The binder covered a surface of a bacterial NIPSNAP domain-containing protein where β-strands, neighboring helices and a short loop come together. This surface mixed aromatic and aliphatic side chains with arginines and other polar groups.

Target sequence: MFAGGFALGGVVQPWSVVEAQSSKRVFELRTYTAPEGKLGELQARFRNHTVRLFEKHGMTNVGYFVPQDAPISQNTLIYVLAHKDRETAKQSWAAFGKDPEWVKARTESQVNGSLTSQVVSVFMDPTDYSQMK

Starting sequence of the 68-residue minibinder: MRIEVVVYDDDGNELFTVPGTIDFYDTGMDEDAAQVSLDDPNLSPEDRRKATSAAVKEYQELRRREQQ

The predicted pose of the binder on its target:
């Protein structure tokens, strides 16, 4: 019975193998528009504070990009984060927003006005052909 | 929230109108992040970008005034 490899067809029922695949992450595409002349300061805040603070709060930095062509190259920062799922993303953002280190960095960077005029977020699932999952 | 987005050309003529939704969530960043869904699946990518940007700009300005 236990030596019966075919148990053991019941013993090796393949449904349980699939459970490992249910942990696909969600991705969040974020597009920031900076007020005129503020893109450099926005990028500096990300470089010096924000990128590290995202990791501190469980958000995975996938990549950071700026458009090559005008006019949007003058005011646009695009980046992608990965999260375990939508509920985890909600919790991570809430924790990030309350972090005194972030509050200080945000406040200090904005003594001469906001660094953003628009933020758009799109949550995405990876496709089966994506190298990232 | 349900919205209706009207996109105009440079001369003020209406190009198209598309219904959709806009939702915001507070991330502690400078601006609340906006998520927009437009109901028309046949919009060109360019028209979708224009309508999305117009909706977000309008509603973020409204939200800033409401936060007083």
């Amino acid at each position: 019975m236990f030596a019966g490899g075919f148990a053991l067809g019941g013993v090796v029922q393949p449904w349980s193998v699939v459970e490992a695949q249910s942990s696909k992450r969600v991705f969040e595409l974020r597009t920031y528009t900076a007020p005129e002349g503020k893109l450099g300061e926005l990028q500096a805040r990300f470089r010096n504070h924000t990128v590290r603070l995202f990791e501190k709060h469980g958000m995975t930095n996938v990549g950071y990009f700026v458009p090559q062509d005008a006019p949007i190259s003058q005011n646009t920062l695009i980046y992608v984060l990965a999260h375990k799922d939508r509920e985890t993303a909600k919790q991570s953002w809430a924790a990030f927003g309350k972090d005194p280190e972030w509050v200080k960095a945000r406040t200090e960077s904005q003594v001469n006005g906001s660094l953003t005029s628009q933020v758009v977020s799109v949550f995405m699932d990876p496709t089966d052909y994506s190298q990232m999952k | 929230m349900r919205i209706e987005v009207v996109v105009y050309d440079d001369d003020g003529n209406e190009l198209f109108t598309v219904p959709g939704t806009i939702d915001f969530y507070d991330t502690g960043m400078d601006e609340d992040a906006a998520q927009v869904s437009l109901d028309d699946p046949n919009l060109s990518p360019e028209d979708r970008r224009k309508a999305t940007s117009a909706a977000v700009k309008e509603y973020q300005e409204l939200r800033r005034r409401e936060q007083q």

All structures and changes in binding described here were computed from predicted interfaces, not measured.

In the starting model, the binder's third strand paired through the backbone of Ala34 with target Val119 and Ser121. Binder Tyr25 and the loop after it reached polar and aromatic target side chains, while the binder's helix rested against target Gln118 and Val120. This design served as the initial lead.

## Mutant 1: D30N

Binder Asp30, in the loop, formed a salt bridge with target Arg45 and hydrogen bonds with target Gln110 and Thr116. With D30N in place, the binder was predicted to bind far worse than the current lead. The mutant could not be placed reliably on the target. Asparagine is about the size of aspartate but neutral, which suggested that the negative charge facing Arg45 mattered.

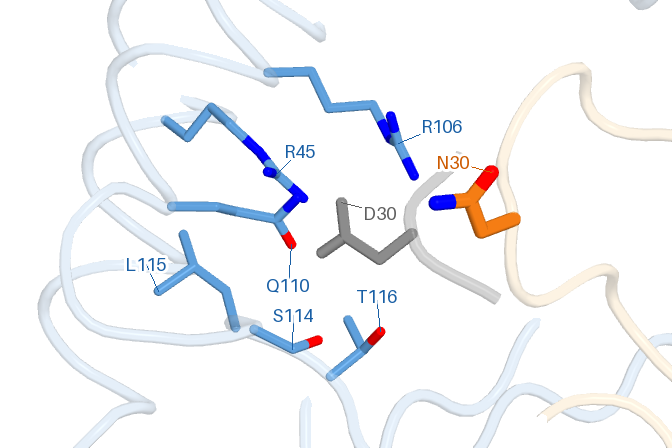
D30N laid onto the earlier design's pose, with the old side chain in gray, the new one in orange, and target residues including Arg45, Gln110 and Thr116 in blue. The close-ups each come from a single predicted structure, whose polar contacts are dashed; the text goes by what most predictions agree on, which may be fewer bonds.

## Mutant 2: Y25F

Binder Tyr25, on the second strand, hydrogen-bonded to target Glu28, Arg30 and Ser121 and lay against Ser121 and Phe123. The modelled effect of Y25F, relative to the current lead, was to reduce binding. No dependable arrangement of the complex emerged. Phenylalanine keeps the ring but lacks the hydroxyl, so the loss of side-chain hydrogen bonding was the likely cause.

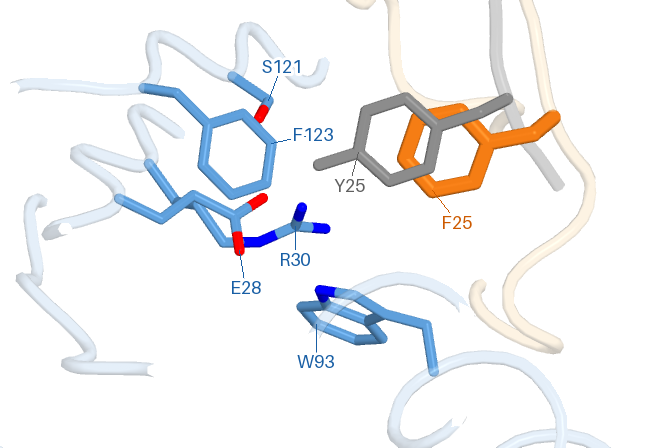
Y25F with target Glu28, Arg30, Trp93, Ser121 and Phe123.

## Mutant 3: E31R

Binder Glu31, in the loop, rested on target Thr116. The charge-reversing mutation E31R was computed to be unfavorable for binding, and the arginine's contacts remained uncertain. A longer, positive side chain may have been a poor match for a site already bearing several arginines, although the original contact did not itself explain the loss.

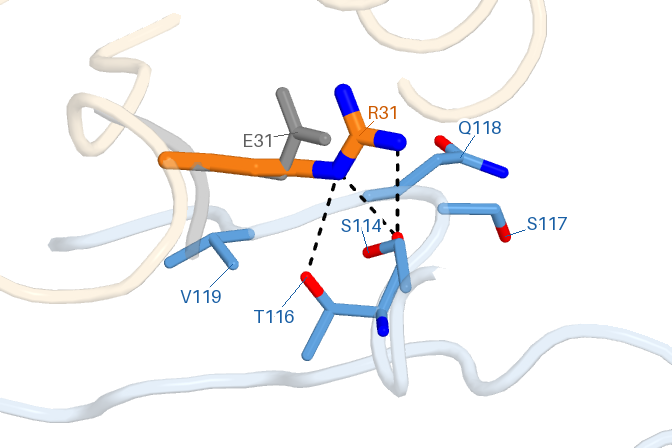
E31R with target Ser114, Thr116, Ser117, Gln118 and Val119.

## Mutant 4: D30L

D30L put a hydrophobic side chain in place of the binder aspartate that engaged target Arg45, Gln110 and Thr116. Calculations indicated that it strongly disfavored complex formation compared with the current lead, and they yielded no trustworthy binding geometry. Leucine's side chain can form neither salt bridges nor hydrogen bonds, so it probably left this polar patch without a partner.

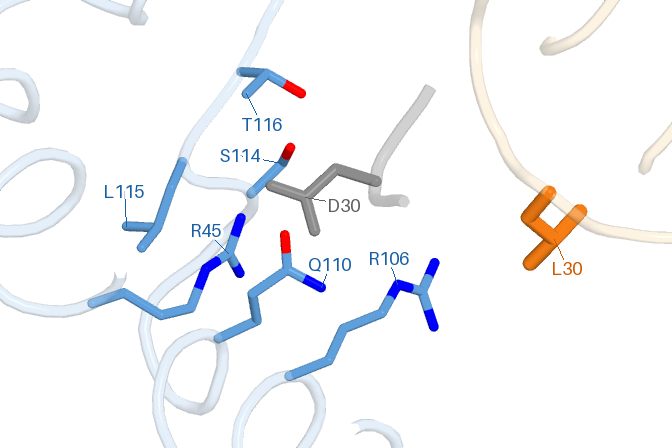
D30L laid onto the earlier design's pose, with target Arg45, Arg106, Gln110 and Thr116.

## Mutant 5: Q35H

Binder Gln35, on the third strand, lay against target Ser121 and Phe123. Computationally, the binder carrying Q35H bound less favorably than the current lead. Its position on the target was unresolved. The rigid imidazole ring may have fitted this spot less readily than a flexible, unbranched chain.

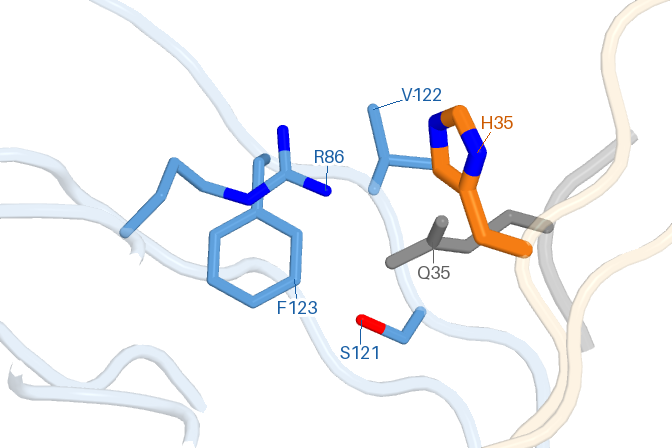
Q35H with target Arg86, Ser121, Val122 and Phe123.

## Mutant 6: V56M

Binder Val56, on the helix, contacted target Gln118 and Val120. In the predictions, V56M looked like a much worse binder than the current lead, and no well-defined complex was obtained. Methionine reaches farther than valine and may have crowded the place where the helix met the target strand. The starting design remained the lead.

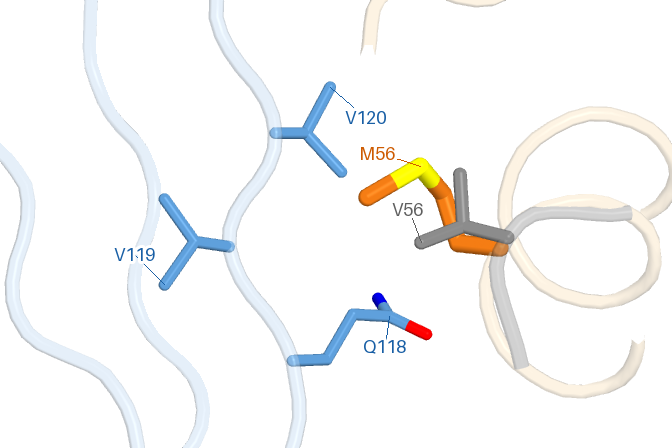
V56M laid onto the earlier design's pose, with target Gln118, Val119 and Val120.

## Mutant 7: M29E

Binder Met29, in the loop, sat among target Tyr32, Trp93, Phe96 and Trp102. With M29E in place, the binder was predicted to bind far better, and this mutant became the current lead.

Glu29 formed a salt bridge with target Arg30 and a hydrogen bond with target Tyr32, against which it still rested. The pocket was lined with aromatic rings, but it also held a positive charge and a hydroxyl, and satisfying these apparently outweighed the reduced hydrophobic contact. Nearby, binder Asp30 traded its hydrogen bond to target Thr116 for bonds to Ser114 and the Leu115 backbone. Binder Glu31 shifted from target Thr116 to Ser117, and binder Val56 lost contact with target Val120.

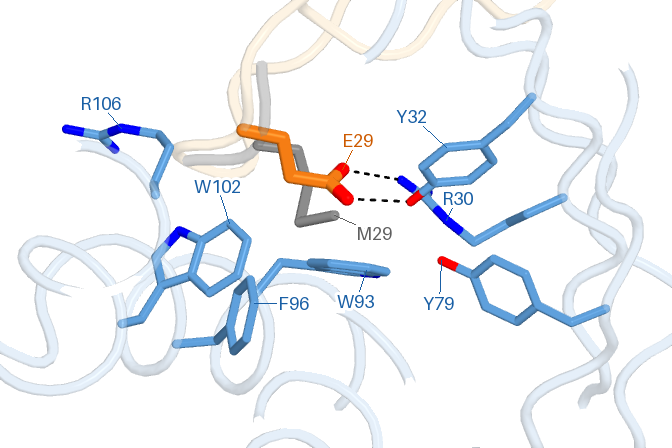
M29E with target Arg30, Tyr32, Trp93, Phe96 and Trp102.

## Mutant 8: A33Q

Binder Ala33, on the third strand, only grazed target Arg30, Val119 and Ser121. Relative to the current lead, the computed effect of A33Q was to reduce binding sharply. The glutamine's contacts could not be established. Because this position adjoined the strand-pairing binder residue Ala34, a larger side chain may have held the two backbones apart.

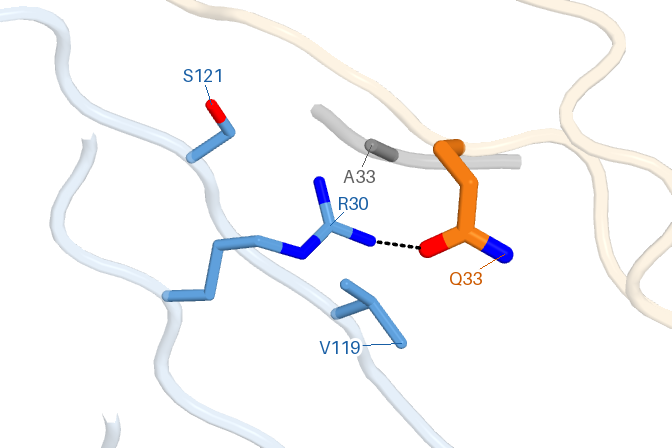
A33Q with target Arg30, Val119 and Ser121.

## Mutant 9: D30A

In the current lead, binder Asp30 paired with target Arg45, hydrogen-bonded to target Gln110, Ser114 and the Leu115 backbone, and touched Thr116. Truncation by D30A was predicted to be highly unfavorable, and it left the binding mode undefined. Alanine adds no bulk, so together with the asparagine and leucine results this pointed to loss of the carboxylate as the shared cause.

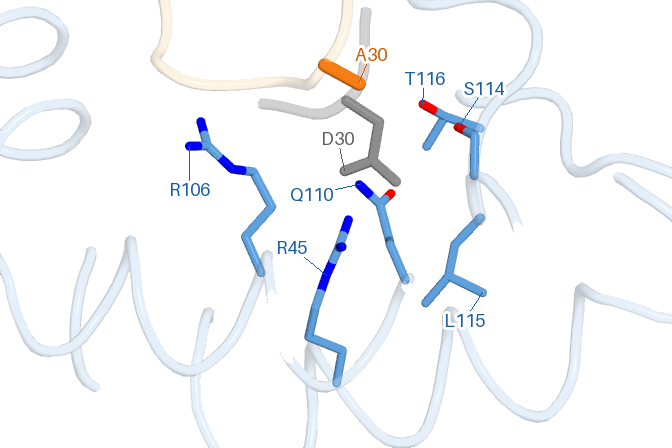
D30A with target Arg45, Gln110, Ser114, Leu115 and Thr116.

## Mutant 10: E31S, Q35M and S53T

Binder Glu31 in the loop contacted target Ser117, binder Gln35 on the third strand contacted target Ser121, and binder Ser53 on the helix hydrogen-bonded to target Gln118 through both backbone and side chain. Calculations indicated that E31S, Q35M and S53T together favored complex formation, and all three joined M29E in the current lead.

Ser31 hydrogen-bonded to the backbone and side chain of target Thr116, and Met35 lay across target Ser121 and Phe123, whereas Thr53 kept only a glancing contact with target Gln118. Binder Tyr25 gained contact with target Phe123, and binder Asp30 lost its bond to target Ser114. A short hydroxyl side chain beside a polar loop and a flexible hydrophobic one beside an aromatic ring were both plausible contributors, but no mutation was tested alone.

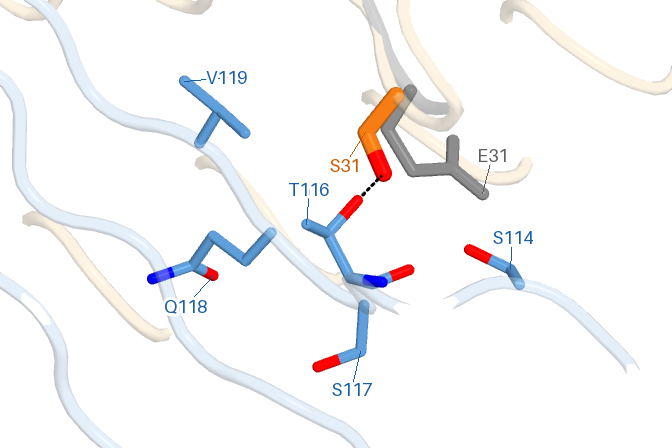
E31S with target Ser114, Thr116, Ser117 and Gln118.

## Mutant 11: V5A

Binder Val5, on the first strand, had no persistent contact with the target. Computationally, the binder carrying V5A bound more favorably than the current lead, and the mutation was carried forward. Ala5 likewise made no lasting contact, although binder Thr53 gained a backbone hydrogen bond to target Gln118. An adjustment within the binder's fold was possible, but the contacts gave no direct explanation.

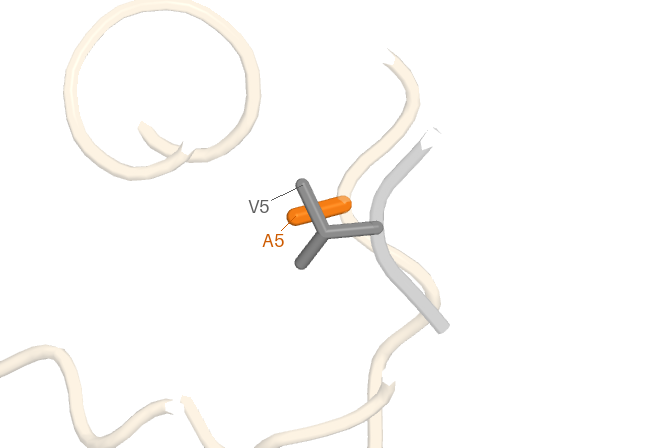
V5A, with no target residue near enough to be drawn.

## Mutant 12: A33L

A33L enlarged binder Ala33, which lightly brushed target Arg30, Val119 and Ser121. In the modelling, this mutant looked like a far worse binder than the current lead and adopted no reliable orientation. Polar glutamine and hydrophobic leucine had fared alike, suggesting that size was the constraint. Sparse contacts did not necessarily mean spare room.

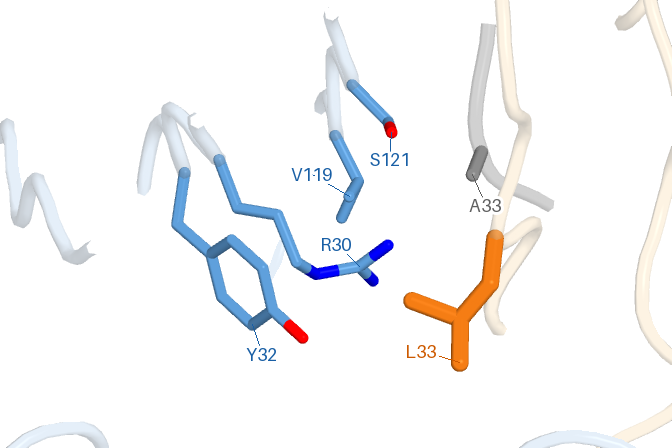
A33L with target Arg30, Tyr32, Val119 and Ser121.

## Mutant 13: Y25I, E29Q and K57Q

Binder Tyr25 hydrogen-bonded to target Glu28, Arg30 and Ser121, binder Glu29 engaged target Arg30, Tyr32 and Trp102, and binder Lys57 on the helix scarcely reached target Gln118. With Y25I, E29Q and K57Q in place, the binder was expected to bind far worse than the current lead. New contacts could not be assigned. Removing both the hydroxyl and the negative charge that met Arg30 was a likely cause, though the separate effects were unknown.

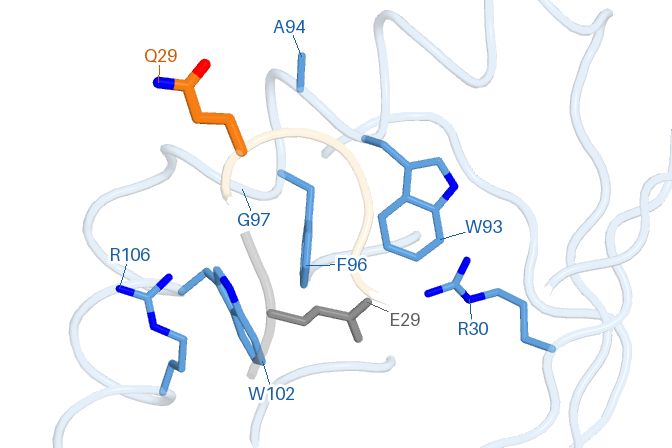
E29Q laid onto the earlier design's pose, with target Arg30, Trp93, Phe96 and Trp102.

## Mutant 14: D32W, A34L and T52W

Binder Asp32 in the loop made marginal contact with target Val119, the binder Ala34 backbone paired with target Val119 and Ser121, and binder Thr52 on the helix rested on target Val120. The predicted effect of D32W, A34L and T52W was to reduce binding greatly relative to the current lead. No credible complex emerged. All three mutations added bulk along the same target strand and may have obstructed backbone pairing, but none could be singled out.

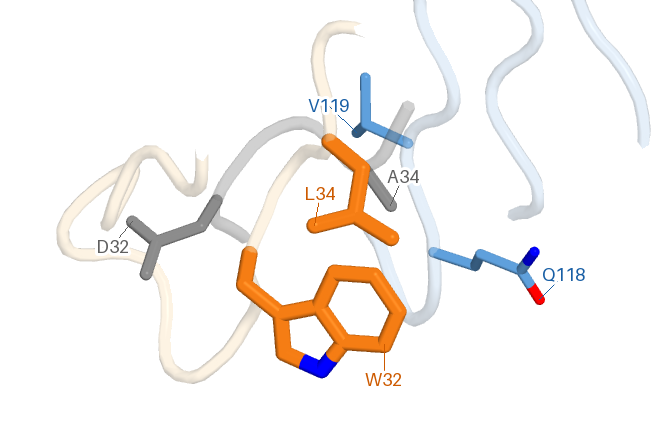
A34L and D32W with target Gln118 and Val119.

## Mutant 15: G28L

Binder Gly28, in the loop, hydrogen-bonded through its backbone to target Trp102 and Arg106. G28L was computed to be strongly unfavorable compared with the current lead, and the mutant's placement was uncertain. Glycine permits close approach and backbone angles that other residues resist, so leucine may have clashed with the target or distorted the loop carrying binder Glu29 and Asp30.

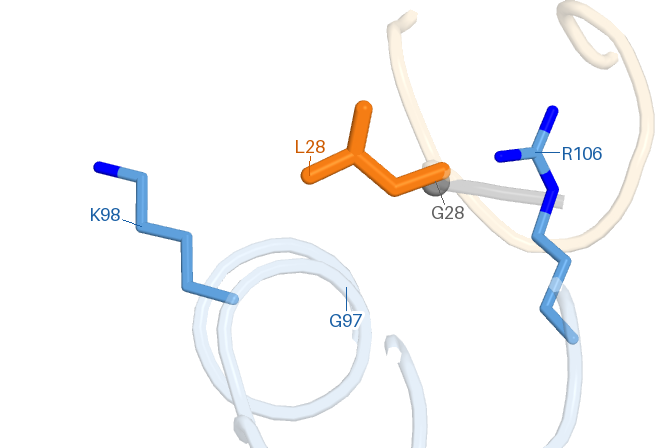
G28L with target Gly97, Lys98 and Arg106.

## Mutant 16: Y25E, E29L and A33V

Binder Tyr25 bonded to target Glu28, Arg30 and Ser121 and leaned on Trp93. Binder Glu29 bonded to target Arg30 and Tyr32, and binder Ala33 skimmed target Arg30, Val119 and Ser121. Calculations indicated that Y25E, E29L and A33V together heavily disfavored complex formation relative to the current lead, and they did not settle on a bound structure. An acid near target Glu28, loss of the salt bridge to target Arg30 and extra bulk at binder position 33 could each have contributed.

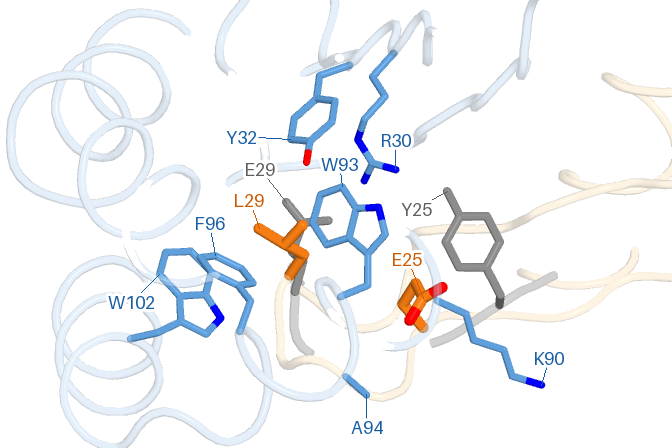
E29L and Y25E with target Arg30, Tyr32, Trp93, Phe96 and Trp102.

## Final design

The best design was mutant 11, which carried V5A, M29E, E31S, Q35M and S53T. Its interface was modelled with confidence, and it was predicted to bind far better than the starting design.

Final sequence: MRIEAVVYDDDGNELFTVPGTIDFYDTGEDSDAAMVSLDDPNLSPEDRRKATTAAVKEYQELRRREQQ

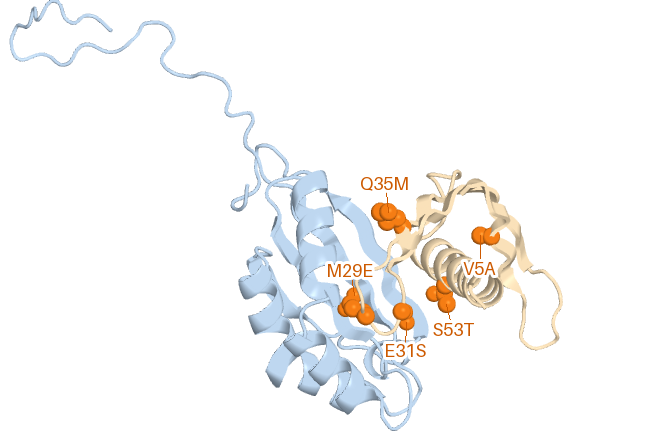
The whole final complex, with the target in pale blue, the binder in pale orange, and side chains that differ from the start as orange spheres.

## What the target wanted from a binder

The predictions favored a binder loop that placed carboxylates against specific target arginines: Glu29 against target Arg30 and Tyr32, and Asp30 against target Arg45 and Gln110. They also favored tyrosine at binder position 25, with its hydroxyl among target Glu28, Arg30 and Ser121, and glycine at position 28, with its backbone bonded to target Trp102 and Arg106.

Along the target strand, the preferred arrangement combined backbone pairing through binder Ala34 with compact side chains at binder Ala33 and Val56. Binder Ser31, Met35 and Thr53 were supported only as a set, and the benefit of Ala5 appeared to be indirect.

The predictions argued against removing the charge at binder position 30 or the hydroxyl at 25, placing arginine at 31 or histidine at 35, and adding bulk at 28, 33 or 56.